User: A lysine in a loop of the target, excisionase from Pseudoalteromonas, meets two glutamates of my antibody Fv.

Target sequence: MTNASPSVFLEWIPQAVYIQNYLEKKETIDERIKKHHWIKGIHYNVPKGSKTRWINIMEVNKWAAGQVIQAYQVAS

Starting heavy and light chains: VH: QVQLQESGAGLVKPSETLSLTCGVAGGSIDDAFYSWIRQPPGKGLEWIGEIDDDGTTNYNPSLKSRVTISVDTSKSQFSLKLSSVTAADTAVYYCARELEVDDQWGYLEYWGQGTLVTVSS VL: DIQMTQSPSILSASVGDRVTITCRASQSILGYLAWYQQKPGKAPTLVIYDAKKLQSGVPSRFSGTESGTEFTLTISSLQPDDFATYYCQQGLDGTLTFGQGTKLEIK

A model of the two together, with the target as the first chain:
Amino acid sequence: MTNASPSVFLEWIPQAVYIQNYLEKKETIDERIKKHHWIKGIHYNVPKGSKTRWINIMEVNKWAAGQVIQAYQVAS
Amino acid sequence: QVQLQESGAGLVKPSETLSLTCGVAGGSIDDAFYSWIRQPPGKGLEWIGEIDDDGTTNYNPSLKSRVTISVDTSKSQFSLKLSSVTAADTAVYYCARELEVDDQWGYLEYWGQGTLVTVSS
Amino acid sequence: DIQMTQSPSILSASVGDRVTITCRASQSILGYLAWYQQKPGKAPTLVIYDAKKLQSGVPSRFSGTESGTEFTLTISSLQPDDFATYYCQQGLDGTLTFGQGTKLEIK
């Protein structure tokens, strides 16, 4: 059980904030992007003028939940 | 390959404005961040600030009130103005192009050769 | 404001020595750290980025480590070309901050 949710729920957060708050690793994010599991403009973006990625928390949550929905559909 | 060259007056009087230009050759100025860095003689490196090709700037907080960085993409140049200079602003001034790694910026890959600016009456 | 502190300020060593230079960040920087080499009268050159990654063209005797807020640059067998001043630099928060430098001198 994790209690490590941010107290302010932002739609887009800088990559460093995501790594720190969700106990993720930079290398894992890099690999997801290389393998096209996370898509630019959907799960993350690099806005003009930004020096880093911004992570779309809503789309990441949908990405994390998608296998559960697909497993139900296949089992039917 | 990308080459950077600083130019401008090497002598500036106290209270006046230091003004430098960095020319970018051997590649496009577009889609990158560029920095100004200075080094007083015998001292360490100090980052002044940066600009991208759209004119987005970030400045060293300790210098922010006196610094203006601008870009002219049609000339492949970016510029530094540092106002109200004193002898403490005497330094070698470098321009640099930042390295992009996995959508992250903030490392200085290509440097100009540097130009000494002396603040003296 | 993130501060970077290097040690030692001056390091004397001989060709063939293994040398280690340390840089400590005042807070977590998530590995967003670079090392630069500067020879007298020349611009700095990038040696290490992302704490441990070797820049293209840099000899493999150079390596970097990260442990918490402590970072090291190691030269496994010092060559004459390696006598220079070394700077660390953090790039986490949109402000670039250098350490004060370590001068590596011939003993």

How are substitutions judged?

Expert: Every effect comes from comparing modelled interfaces, so structures and outcomes alike are computed, not measured. Numbering runs sequentially along each chain rather than following an antibody scheme.

User: The first round pairs heavy Glu50 to Tyr with light Leu96 to Gly. The glutamate forms a salt bridge with that lysine, target Lys51, which the leucine only grazes. Does affinity improve?

Expert: No, predicted affinity drops, and the starting design stays. The antibody cannot be placed reliably, so its new contacts are unknown. Losing the salt bridge is a plausible cause, but either substitution could be responsible.

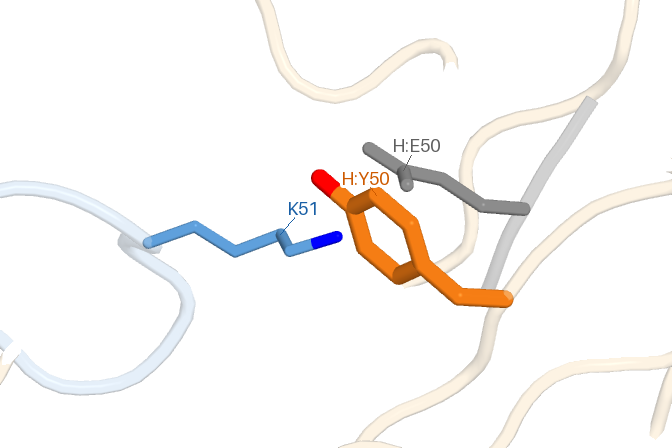
Heavy Glu50 to Tyr beside target Lys51, with the old side chain gray, the new one orange and the target blue. Throughout, dashed lines are the polar contacts of just the one model drawn; the text counts only contacts that most of the models share.

User: Heavy Asp103 lies against target Val46 and pairs with target Arg53. Would Asp103 to Val be worth keeping?

Expert: No, modelled binding declines, and no dependable arrangement emerges. Valine cannot form a salt bridge, which probably matters on this basic surface.

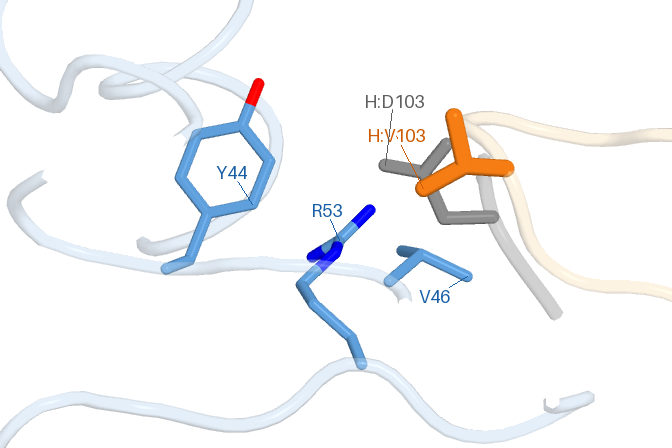
Heavy Asp103 to Val, with target Tyr44, Val46 and Arg53.

User: Heavy Phe33 rests on target Gly49, Ser50 and Lys51, while heavy Asp52 just brushes that glycine. Would Phe33 to Trp with Asp52 to Gln compromise the hold?

Expert: Unlikely; the hold is predicted to tighten, and this becomes the running best. The tryptophan covers target Gly49 and Lys51, while the glutamine meets target Lys48 and hydrogen bonds to the glycine's backbone. A broader ring and a hydrogen bond donor may both suit this loop, though their shares cannot be separated.

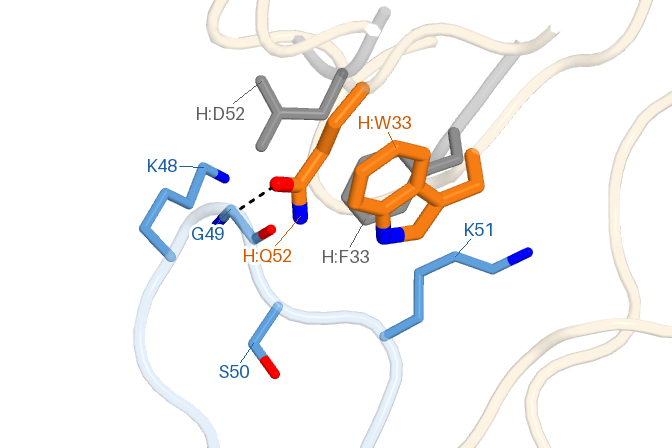
Heavy Phe33 to Trp and Asp52 to Gln, along target Lys48 through Lys51.

User: Heavy Gln104 hydrogen bonds to target Gln15 and leans on target Arg53; light Leu30 touches target Ala16, Ile19 and Gln20. Does Gln104 to Glu with Leu30 to Tyr compromise binding relative to the running best?

Expert: Yes, predicted binding suffers, so neither is kept. The glutamate adds salt bridges to target Lys26 and Arg53 but approaches the negative target Asp30. The tyrosine retains leucine's contacts and hydrogen bonds to target Gln20, while light Lys53 nears target Lys34. Repulsion or the ring's bulk might outweigh the new bonds.

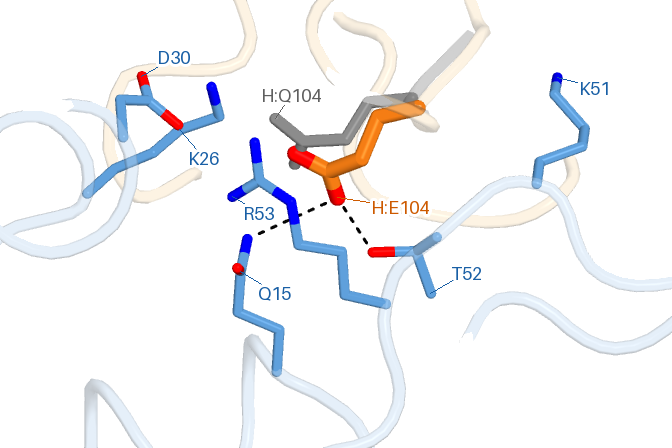
Heavy Gln104 to Glu, among target Gln15, Lys26, Asp30 and Arg53.

User: Heavy Glu98 forms a salt bridge with target Lys51, which heavy Gly106 scarcely reaches. Does Glu98 to Gln with Gly106 to Asp improve affinity?

Expert: No, computed affinity falls. The salt bridge becomes a hydrogen bond, the aspartate hardly engages the lysine, and heavy Trp105 loses its backbone bond to it. The relocated charge seems a poor replacement, although losing glycine's flexibility could also matter.

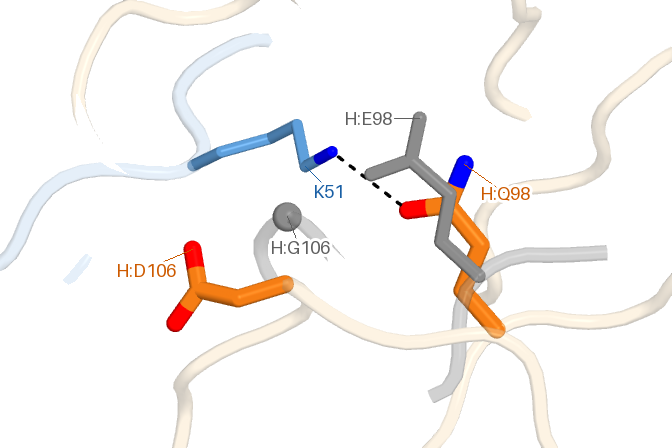
Heavy Glu98 to Gln and Gly106 to Asp, around target Lys51.

User: Would heavy Gln104 to Glu be worth keeping alone, given the glutamine's contacts with target Gln15 and Arg53?

Expert: Not especially; predicted binding barely changes, and glutamine stays. The glutamate hydrogen bonds to target Gln15 and Thr52 and bridges to target Lys26 and Arg53, but repulsion from target Asp30 may cancel the benefit. This points to light Tyr30 as the likelier liability in the earlier pairing.

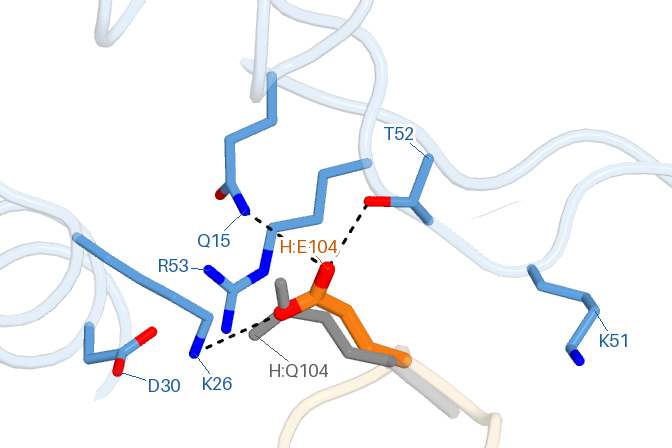
Heavy Gln104 to Glu, with target Gln15, Lys26, Asp30, Thr52 and Arg53.

User: Heavy Trp105 contacts target Val46 and Lys51, and its backbone hydrogen bonds to the lysine's. Would Trp105 to Pro compromise the hold?

Expert: Yes, the hold is expected to weaken, and the complex has no trustworthy geometry. Proline lacks a backbone amide hydrogen and restricts the chain, so it may distort this antibody loop.

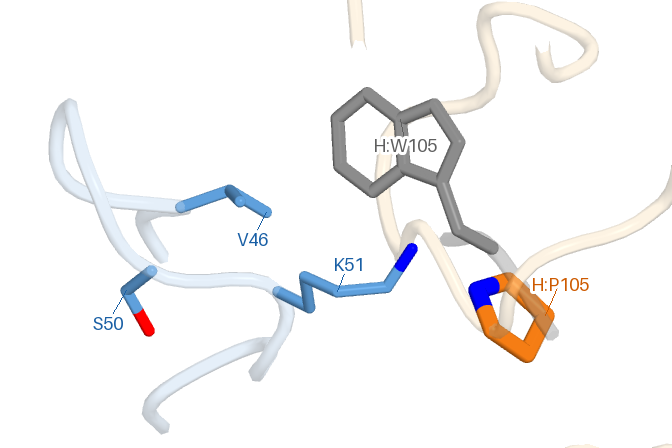
Heavy Trp105 to Pro, near target Val46, Ser50 and Lys51.

User: Light Leu30 sits on the target helix bearing Ala16, Ile19 and Gln20. Does Leu30 to Gln compromise binding?

Expert: No, it is a predicted improvement and joins the running best. Glutamine stays against target Ala16 and Ile19 and hydrogen bonds to the alanine's backbone. A slim polar side chain apparently fits better than leucine or tyrosine. The gain comes even though heavy Trp105 loses its backbone bond and light Lys53 approaches target Lys34.

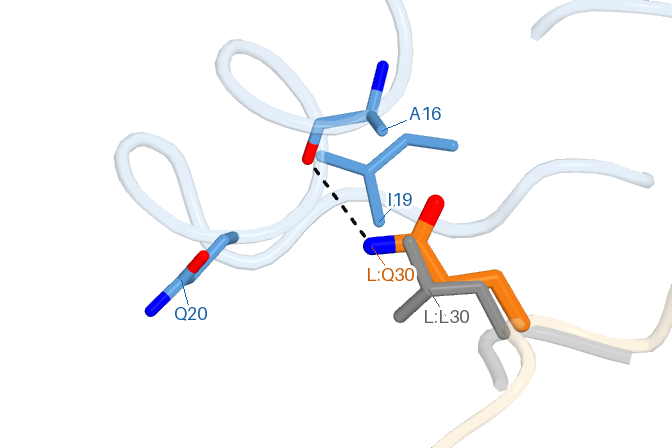
Light Leu30 to Gln, against target Ala16, Ile19 and Gln20.

User: Heavy Asp103 now pairs with target Lys40, hydrogen bonds to target Tyr44 and touches target Val46. Heavy Gln104 bonds to target Asp30 and rests on target Arg53. Does Asp103 to Gly with Gln104 to Glu improve affinity?

Expert: No, modelled affinity drops. Glycine only skims the target, while the glutamate again finds its salt bridges and its acidic neighbour, and heavy Trp105 regains its backbone bond. Since the glutamate alone makes little difference in an earlier design, losing the aspartate is the likelier cause.

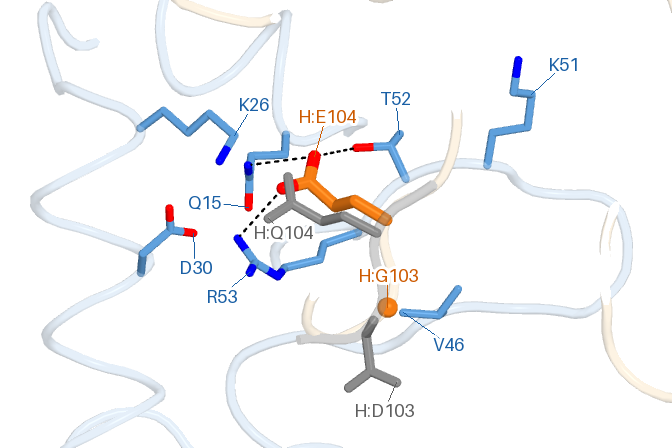
Heavy Asp103 to Gly and Gln104 to Glu, with target Lys26, Asp30, Val46 and Arg53.

User: Light Asp50 forms a salt bridge with target Lys26 but lies near target Asp30. Would Asp50 to Thr be worth keeping?

Expert: No, predicted binding declines. Threonine hardly reaches the lysine, suggesting that the salt bridge is worth more than relief from the nearby negative charge.

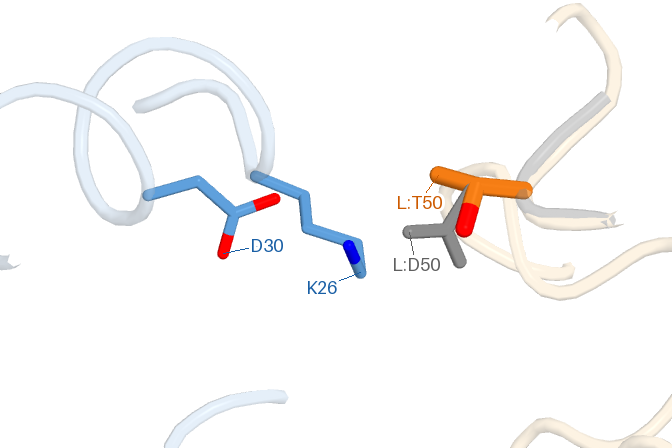
Light Asp50 to Thr, beside target Lys26 and Asp30.

User: Heavy Asp102 hydrogen bonds through its backbone to target Arg53. Would Asp102 to Leu compromise the hold?

Expert: Unlikely; the modelled hold tightens, giving a new running best. Leucine preserves that bond and settles against target Asp30 and Lys34, though heavy Asp103 leaves target Val46. It probably helps by covering the carbon portions of those helix side chains without bringing a negative charge toward the target's aspartate.

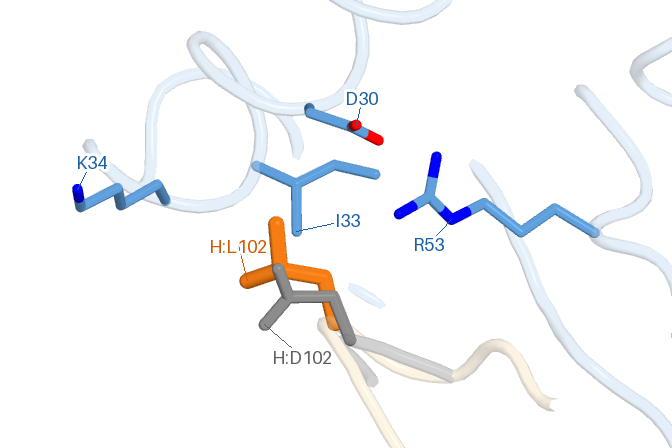
Heavy Asp102 to Leu, with target Asp30, Ile33, Lys34 and Arg53.

User: Heavy Trp33 covers target Gly49 and Lys51, and light Gln30 engages target Ala16 and Ile19. Does Trp33 to His with Gln30 to Phe compromise binding relative to the running best?

Expert: Yes, predicted binding is far worse, with no reliable placement of the antibody. Histidine offers less surface and phenylalanine cannot make glutamine's hydrogen bond, but this round cannot apportion the loss.

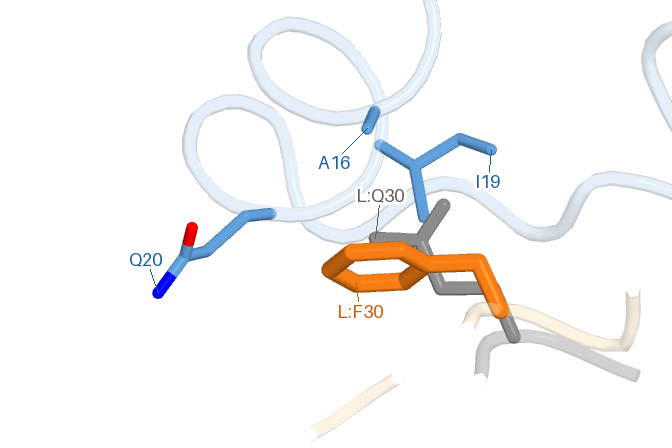
Light Gln30 to Phe, near target Ala16, Ile19 and Gln20.

User: Heavy Asp31 makes a salt bridge with target Lys48. Does Asp31 to Glu improve affinity?

Expert: No, computed affinity is steady, and aspartate stays. The bridge disappears, as does the contact between heavy Gln52 and that lysine. Perhaps heavy Asp53 and Asp54, also near the lysine, make this bridge dispensable.

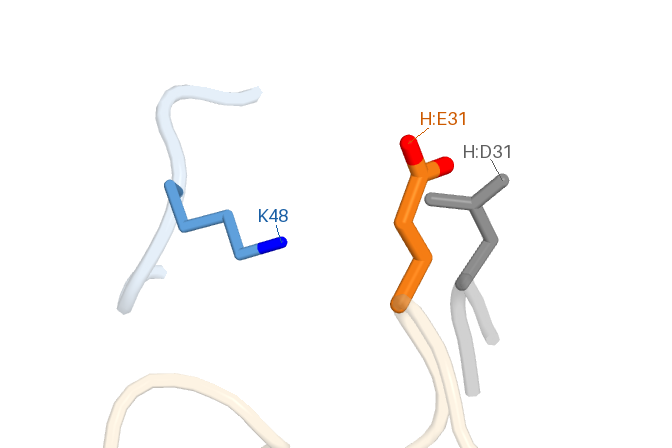
Heavy Asp31 to Glu, beside target Lys48.

User: Heavy Asp54 rests on target Lys48, and heavy Trp105 on target Lys51. Would Asp54 to Glu with Trp105 to Ser be worth keeping?

Expert: Not especially; predicted binding hardly moves, so neither is adopted. The glutamate maintains its contact, while serine largely lets go. Small shifts may compensate: heavy Trp33, Leu102 and Asp103 reach target Ser50, Ile33 and Val46 respectively. The large ring at heavy position 105 looks dispensable here, which fits a backbone explanation for proline's effect.

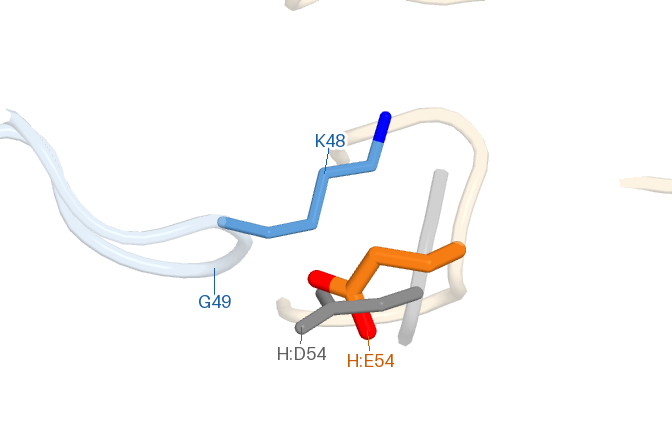
Heavy Asp54 to Glu, with target Lys48 and Gly49.

User: Heavy Leu102 lies against target Asp30 and Lys34, while light Leu92 grazes target Ala16. Would Leu102 to Gly with Leu92 to Lys compromise the hold?

Expert: Yes, the predicted hold weakens greatly. Glycine retains only the backbone bond to target Arg53, and the lysine finds no consistent partner. Lost packing probably contributes, but so might added positive charge near a basic target.

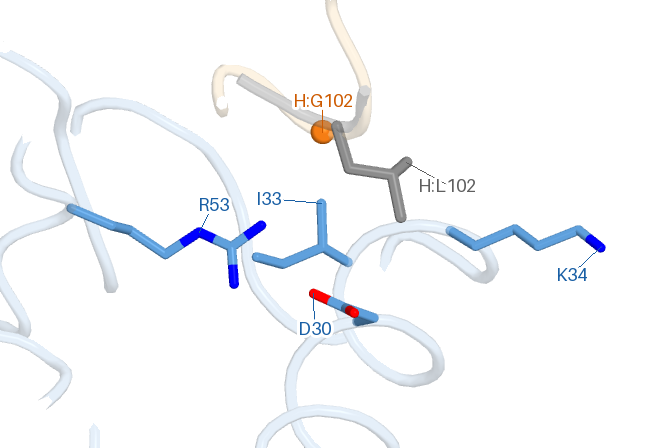
Heavy Leu102 to Gly, with target Asp30, Ile33, Lys34 and Arg53.

User: With the leucine still on target Asp30 and Lys34, does heavy Leu102 to Phe compromise binding?

Expert: Yes, modelled binding is weaker. Phenylalanine keeps leucine's contacts and adds target Ile33, while heavy Asp103 shifts its packing from target Tyr44 to Val46. The contacts do not clearly explain the loss; the rigid ring may disturb its neighbour.

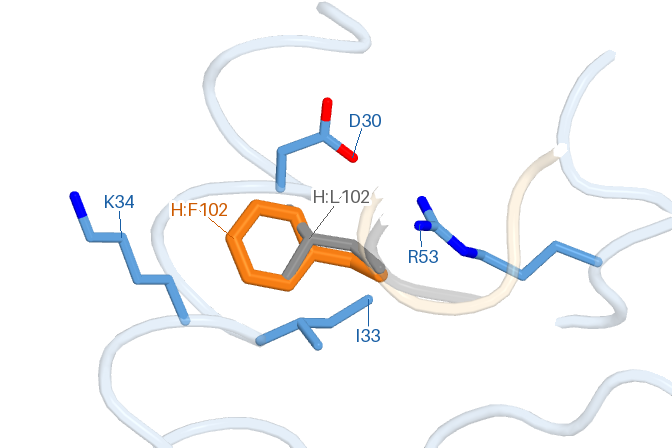
Heavy Leu102 to Phe, with target Asp30, Ile33, Lys34 and Arg53.

User: Which design comes out best overall?

Expert: The one carrying heavy Phe33 to Trp, Asp52 to Gln and Asp102 to Leu, plus light Leu30 to Gln. It is predicted to bind far better than the start, with moderate confidence in its interface.

Its sequences: VH: QVQLQESGAGLVKPSETLSLTCGVAGGSIDDAWYSWIRQPPGKGLEWIGEIQDDGTTNYNPSLKSRVTISVDTSKSQFSLKLSSVTAADTAVYYCARELEVLDQWGYLEYWGQGTLVTVSS VL: DIQMTQSPSILSASVGDRVTITCRASQSIQGYLAWYQQKPGKAPTLVIYDAKKLQSGVPSRFSGTESGTEFTLTISSLQPDDFATYYCQQGLDGTLTFGQGTKLEIK

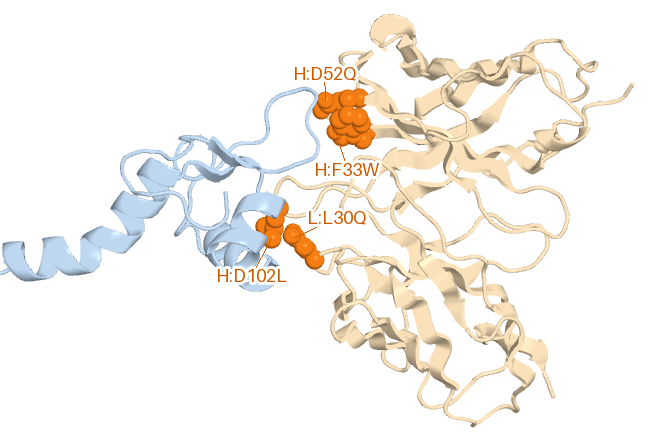
The whole final complex, with the target pale blue, the binder pale orange and side chains that differ from the start as orange spheres.

User: What does this target want from a binder?

Expert: The predictions favor acids placed against its lysines: heavy Asp103 at target Lys40, light Asp50 at target Lys26, and probably heavy Glu50 and Glu98 at target Lys51, though those two change only alongside other substitutions. On the target helices, they favor a medium aliphatic side chain, heavy Leu102, and a slim hydrogen bond donor, light Gln30. Along the target loop from Lys48 to Lys51, they favor the broad ring of heavy Trp33 together with the amide of heavy Gln52.

They argue against removing those acids, proline at heavy 105, phenylalanine at heavy 102 and, less certainly, glycine there or aromatics at light 30. Extra salt bridges alone promise little: beside target Asp30, a new acid can gain partners without any predicted gain in binding.